Scientist: This site mixes exposed hydrophobic side chains with arginines and lysines, so a binder has to cover greasy patches while accommodating positive charge. The target is a CHAD domain-containing protein from Bacillales, possibly just one domain of it, and the binder is a helical minibinder of 77 residues.

Target: MENLTAEEKQQSVEAFKSIIRKSEKALSHMKTDAPQTRLLEKRMKAARIGAETLLARWEGRELDVCKTDLIEAKKELASLLLTLPSFLKRSKEGSGQRTYIMRRIEAIKVAVFYLDDLIEKIE

Starting binder: STLPEQVERVLAQVRELLAKSPESDSIRLFRALAEDSAAALRRTMRSEDAGGPRGLARLRAIKQQLTEISFQILEDR

How should I read the outcomes?

Colleague: Structures and outcomes alike are computed rather than measured, and binding changes reflect how a structure prediction model rates each variant's interface. Each variant is made from, and compared with, the best design so far, called the reference.

Scientist: In the binder's third helix, Q64 hydrogen-bonds to the backbone of the target's S79 and rests against T83. What does Q64->M do?

Colleague: It is predicted to be beneficial and becomes the reference. Methionine gives up the hydrogen bond but lies across the target's S79, L82 and T83, while the binder's L29 gains contact with the target's S91. A flexible nonpolar chain probably suits the surface around L82 better than an amide does.

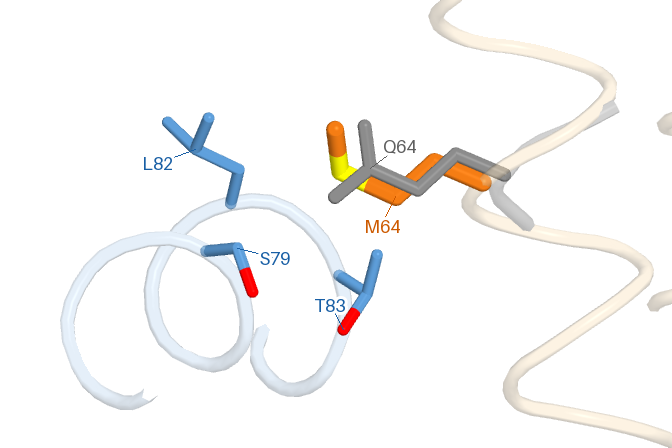
Q64->M beside the target's S79, L82 and T83, with the old side chain gray, the new one orange and target residues blue. The close-ups each come from a single predicted structure, whose polar contacts are dashed; the description keeps to bonds found in a majority of the models.

Scientist: The binder's D36 forms a salt bridge with the target's R90, and its Q65 hydrogen-bonds to the target's S86. What about D36->A with Q65->A?

Colleague: Predicted affinity falls, so neither is kept. Both alanines only graze the target, and the binder's F30, A32 and L33 lose contacts around the target's S86, F87 and R90. Removing two polar links may loosen this whole patch, though their shares can't be separated.

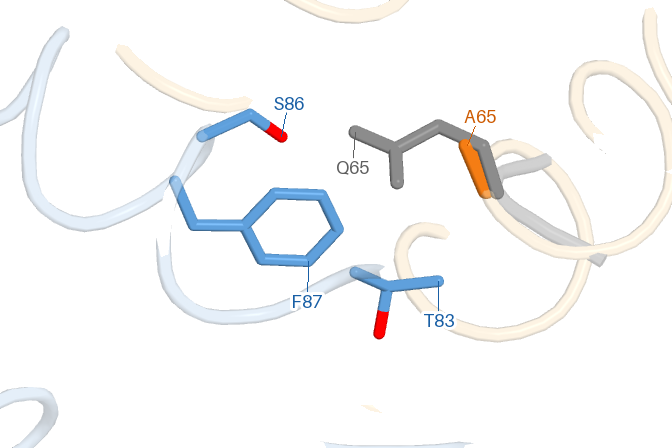
Q65->A with the target's T83, S86 and F87.

Scientist: D25, in the binder's second helix, has no steady contact with the target. And D25->E?

Colleague: It is predicted to be neutral, and the reference stands. Glutamate just brushes the target's K92 and Q97, apparently too loosely for its charge to matter.

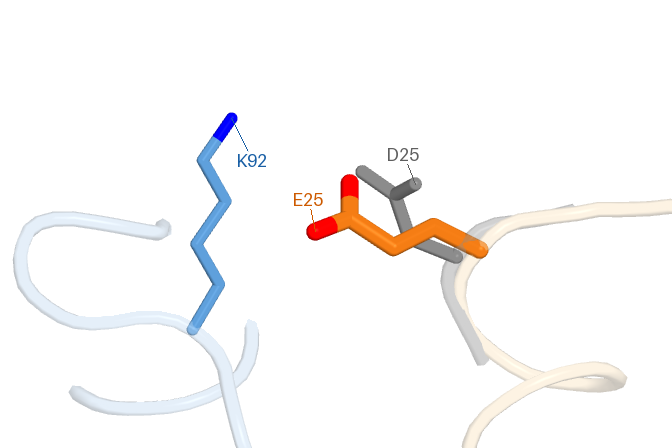
D25->E near the target's K92.

Scientist: The binder's L33 sits against the target's S86, F87 and R90, and its I69 also meets F87. Suppose we combine L33->F and I69->L.

Colleague: The modelled interaction gets much weaker, and both are dropped. The new residues keep the same partners, but the binder's L29 loses the target's S91 and Q97, and its F30 loses F87. Extra bulk or altered branching may disturb the fit around F87, and either change could be responsible.

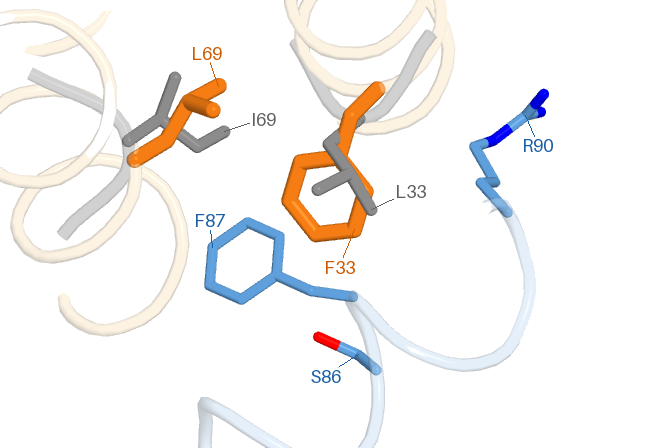
L33->F and I69->L around the target's S86, F87 and R90.

Scientist: Over in the binder's first helix, Q13 makes only glancing contact with the target's Q36. How does Q13->E fare?

Colleague: It scores level with the reference and isn't adopted. Glutamate is just as loosely placed against the target's Q36, so the charge seems to add nothing.

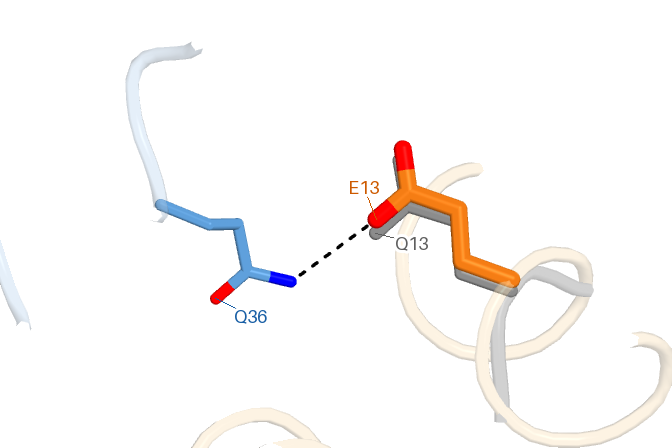
Q13->E beside the target's Q36.

Scientist: The binder's E68, in the third helix, forms a salt bridge with the target's R43 and touches T83 and F87. What happens with E68->M?

Colleague: That variant is far less likely to bind, by the model, and is set aside. Methionine finds the target's L80, L84 and F87, but the salt bridge is gone, and the binder's M64 slips off the target's L82. Hydrophobic contact apparently can't make up for leaving R43 without this acidic partner.

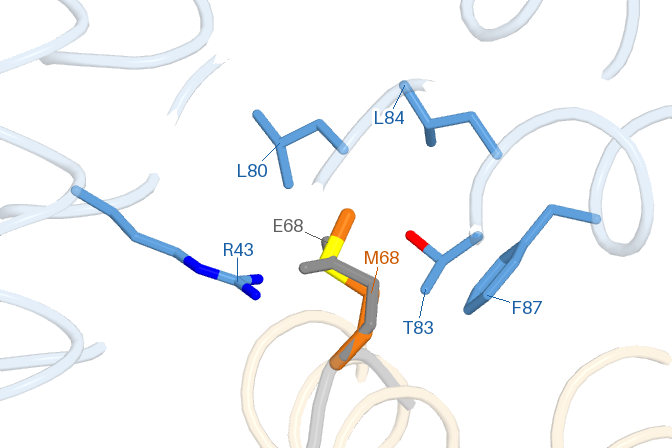
E68->M among the target's R43, L80, T83, L84 and F87.

Scientist: Take the binder's E68 again, paired with the target's R43, and its L33, against the target's S86, F87 and R90. What about L33->M with E68->D?

Colleague: The pair is predicted to be deleterious, so the reference holds. Methionine keeps leucine's partners, and aspartate retains the salt bridge while adding a hydrogen bond to the target's T83. However, the binder's Q65 loses its bond to the target's S86. A shorter acid might shift the helix to reach R43, but the methionine could also be the cause.

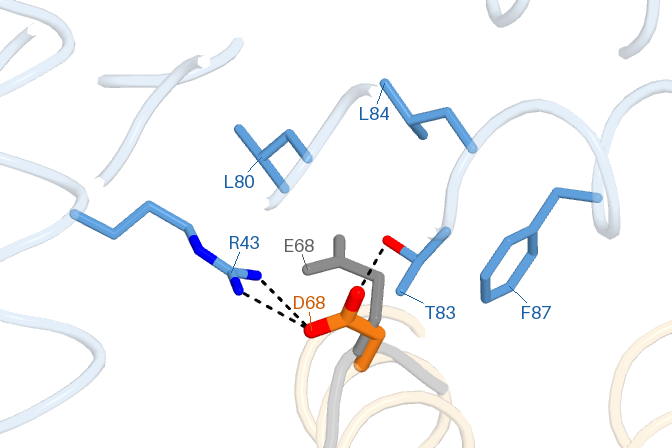
E68->D with the target's R43, L80, T83, L84 and F87.

Scientist: In the binder's second helix, L29 touches the target's R90, S91 and Q97, and A32 touches R90. What comes of L29->K with A32->Y?

Colleague: Predicted affinity falls sharply, and neither stays. Lysine hydrogen-bonds to the target's Q97 and still meets R90, while tyrosine finds no steady contact. The binder's L33 also loses the target's S86. A positive charge beside R90, or a large ring replacing a close-fitting methyl group, could account for it.

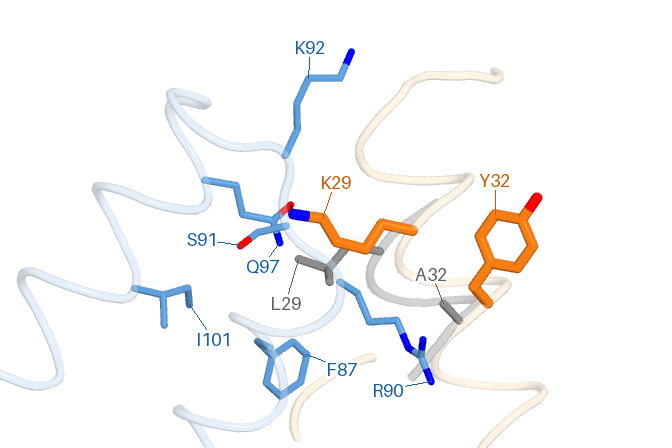
L29->K and A32->Y near the target's R90, S91 and Q97.

Scientist: Back to the binder's Q13, which hardly reaches the target's Q36. What does Q13->L give?

Colleague: The modelled interaction gets stronger, and this is the new reference. Leucine settles against the target's Q36. The binder's S70 now hydrogen-bonds to that glutamine too, and its E68 gains the target's L80 and L84, although its L74 loses the target's A26. Since glutamate made no difference here, nonpolar contact is the likely advantage, perhaps by helping to seat the third helix.

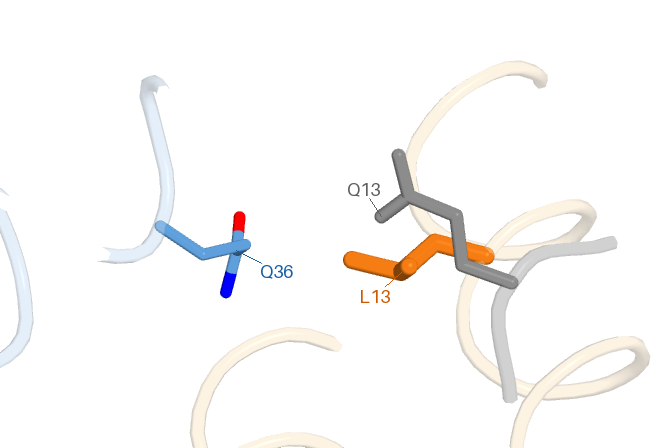
Q13->L against the target's Q36.

Scientist: T67, in the binder's third helix, skims the target's Q36 and L39. How about T67->I?

Colleague: It scores below the reference and is discarded. Isoleucine does engage the target's L39, and the binder's L74 regains the target's A26. But the binder's M64 loses the target's L82 and T83, and its E68 loses L80. The larger side chain may tilt the helix away from more useful contacts.

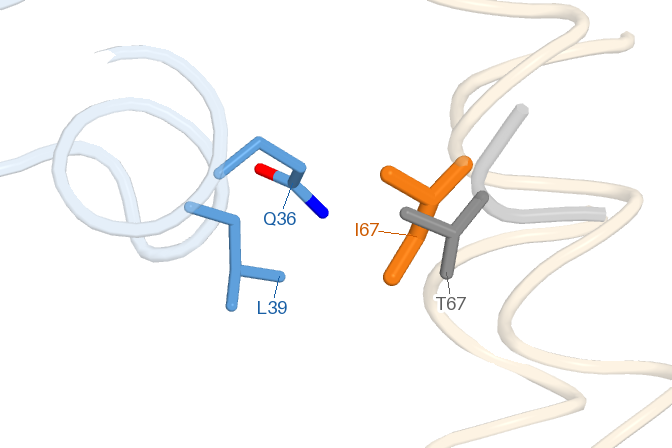
T67->I beside the target's Q36 and L39.

Scientist: The binder's D25 still has no steady partner. What does D25->E do on the present reference?

Colleague: Again the prediction is neutral, so aspartate remains. Glutamate only grazes the target's K92, which suggests that lengthening this acid isn't enough to secure a salt bridge.

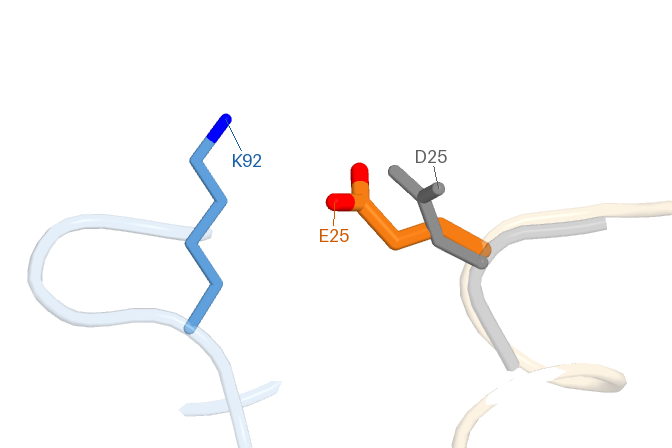
D25->E and the target's K92.

Scientist: The binder's E75, late in the third helix, forms salt bridges with the target's R43 and R104, hydrogen-bonds to Y100 and touches K22. The binder's D36 pairs with the target's R90. What about D36->A with E75->W?

Colleague: That is predicted to be strongly deleterious, and both are rejected. Tryptophan contacts the target's I19, K22, L40 and R104 and hydrogen-bonds to S23, while alanine scarcely reaches R90. The binder's L29, F30 and A32 each lose a contact too. Removing the salt bridges at both positions is the likely cost.

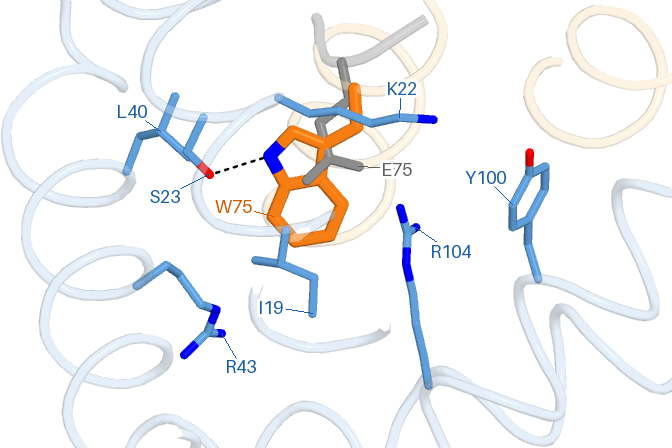
E75->W amid the target's I19, K22, S23, L40, R43, Y100 and R104.

Scientist: And E75->W alone, replacing the binder's link to the target's R43, R104 and Y100 while leaving D36 in place?

Colleague: The modelled interaction is again much weaker, so glutamate stays. The ring makes similar contacts and also lies against the target's R43, but it can't balance the charge of two arginines, which probably matters more than filling space. This change suffices for a large loss, so the previous variant says little about D36->A.

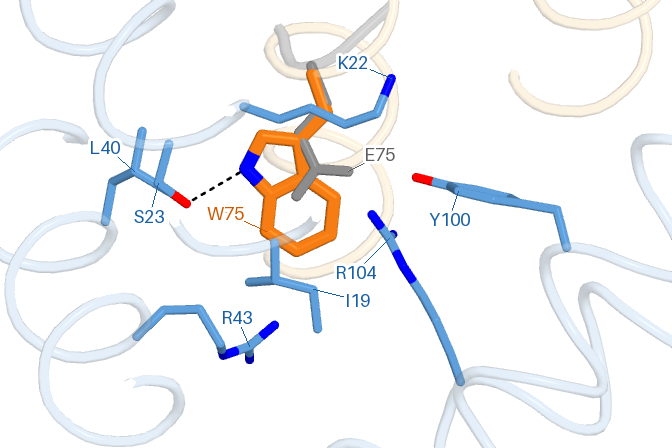
E75->W alone, with the target's I19, K22, S23, L40, R43, Y100 and R104.

Scientist: R42, in the binder's second helix, makes no lasting contact with the target. Does R42->E matter?

Colleague: Predicted affinity is essentially unchanged, and the change isn't kept. Glutamate finds no partner either, so this position seems too far from the interface for a charge reversal to register.

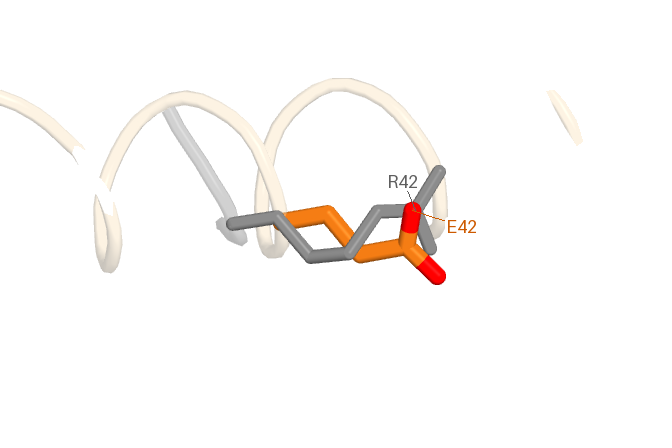
R42->E, with no target residue close enough to be drawn.

Scientist: In the binder's third helix, Q72 rests on the target's F87 and L74 on the target's M30. What follows from Q72->E with L74->F?

Colleague: The variant scores far below the reference, which stays. Glutamate keeps the target's F87 and adds a salt bridge to R104, and phenylalanine touches the target's A26 and M30. Meanwhile the binder's Q65 loses its bond to the target's S86, and its E68 loses L84. These contacts don't readily explain so large a drop or show which change causes it.

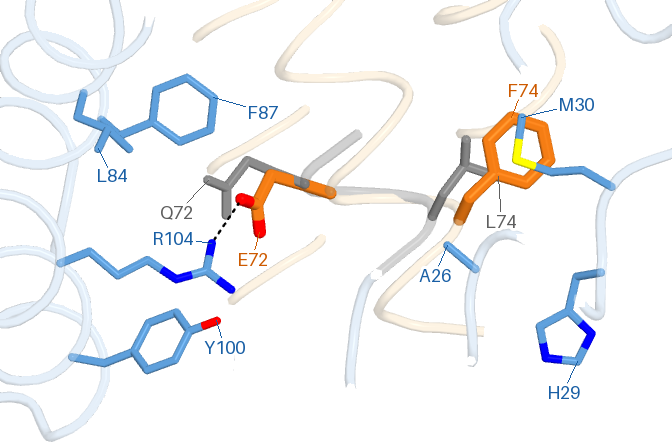
Q72->E and L74->F with the target's A26, M30, F87 and R104.

Scientist: Return to the binder's L33, against the target's S86, F87 and R90. What about L33->N by itself?

Colleague: It is predicted to be neutral, and leucine is retained. Asparagine keeps only the target's F87, while the binder's Q65 gains contact with the target's T83 and a hydrogen bond to its backbone. That may compensate, and it suggests that a large hydrophobic side chain isn't essential here.

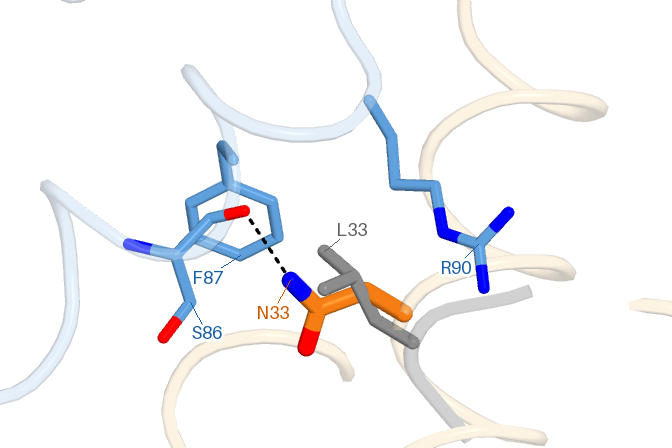
L33->N beside the target's S86, F87 and R90.

Scientist: The binder's S26 hydrogen-bonds to the target's Q97, and its L29 touches the target's R90, S91 and Q97. How do S26->A and L29->E fare together?

Colleague: The variant is less likely to bind, by the model, and isn't carried forward. Alanine has no steady contact, and glutamate lies against the target's R90 and S91 without forming a salt bridge. Neither position now holds the target's Q97, which may contribute, though neither change is isolated.

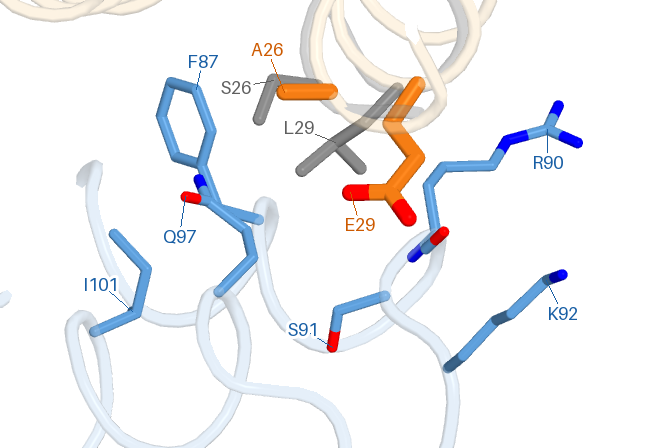
S26->A and L29->E near the target's R90, S91 and Q97.

Scientist: What if the binder's L29, with those same three partners, changes alone, as L29->S?

Colleague: The modelled interaction is about as strong as before, so the reference stands. Serine touches the target's R90 and takes over the hydrogen bond to Q97 from the binder's S26, while the binder's D25 gains a salt bridge to the target's K92. These rearrangements may offset the lost bulk. Both variants with a charge at position 29 fare worse, but each carries a second change.

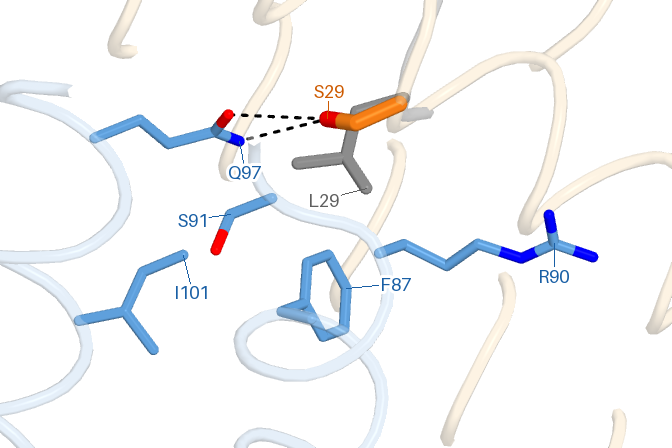
L29->S with the target's F87, R90, S91 and Q97.

Scientist: The binder's F30 lies against the target's F87, and its Q65 hydrogen-bonds to the target's S86. What about F30->S with Q65->M?

Colleague: Predicted affinity rises, and both enter the reference. Methionine spreads over the target's T83, S86 and F87, while serine hardly reaches F87. The binder's L29 now meets F87 as well, and its S26 loses the bond to the target's Q97. Methionine may cover this patch better, and removing the ring may make room, but neither change can take the credit alone.

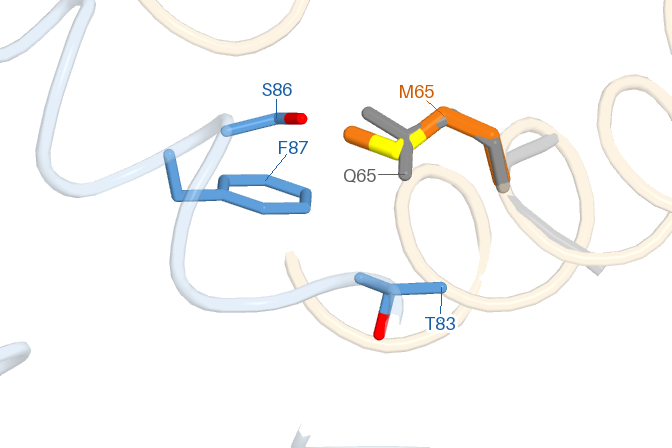
Q65->M across the target's T83, S86 and F87.

Scientist: Which design comes out best overall?

Colleague: That last variant, carrying Q13->L, F30->S, Q64->M and Q65->M. It scores far above the start, with a confidently predicted interface.

Final binder: STLPEQVERVLALVRELLAKSPESDSIRLSRALAEDSAAALRRTMRSEDAGGPRGLARLRAIKMMLTEISFQILEDR

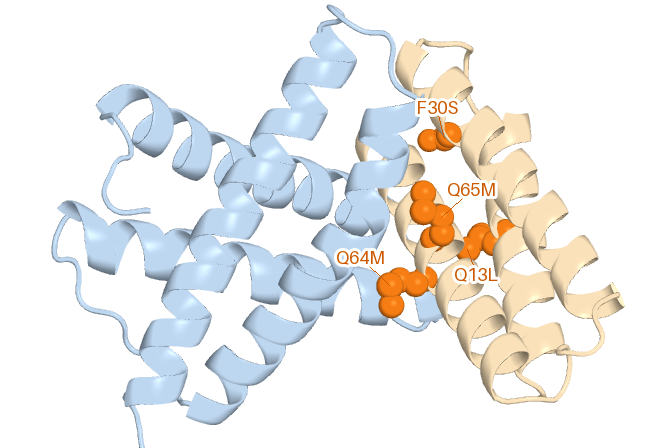
The final complex, with the target pale blue, the binder pale orange and side chains that differ from the start as orange spheres.

Scientist: So what does this target want from a binder?

Colleague: The predictions favor glutamates at binder positions 68 and 75, facing the target's R43 and, for 75, also R104 and Y100. Methionine at 68 or tryptophan at 75 brings a large predicted loss despite new contacts. The binder's D36 also looks worth keeping opposite the target's R90, though it is never changed alone.

Around those charges, the model favors nonpolar coverage: methionine at binder position 64 over the target's S79, L82 and T83, leucine at 13 against the target's Q36, and methionine at 65 beside the target's F87 when paired with serine at 30. The binder's I69 and Q72 also contact F87, its F71 meets the target's L39, L40 and R43, and its L74 meets the target's M30, though their individual worth is untested.

Binder positions 29 and 33 each tolerate a small polar residue, and the changes at 25 and 42 make little difference. The predictions argue against isoleucine at 67 and, less surely because those changes come in pairs, against aromatic rings at 32, 33 or 74 and charges at 29. Above all, they favor adding hydrophobic contact only where it leaves the target's arginines their acidic partners and the helices their fit.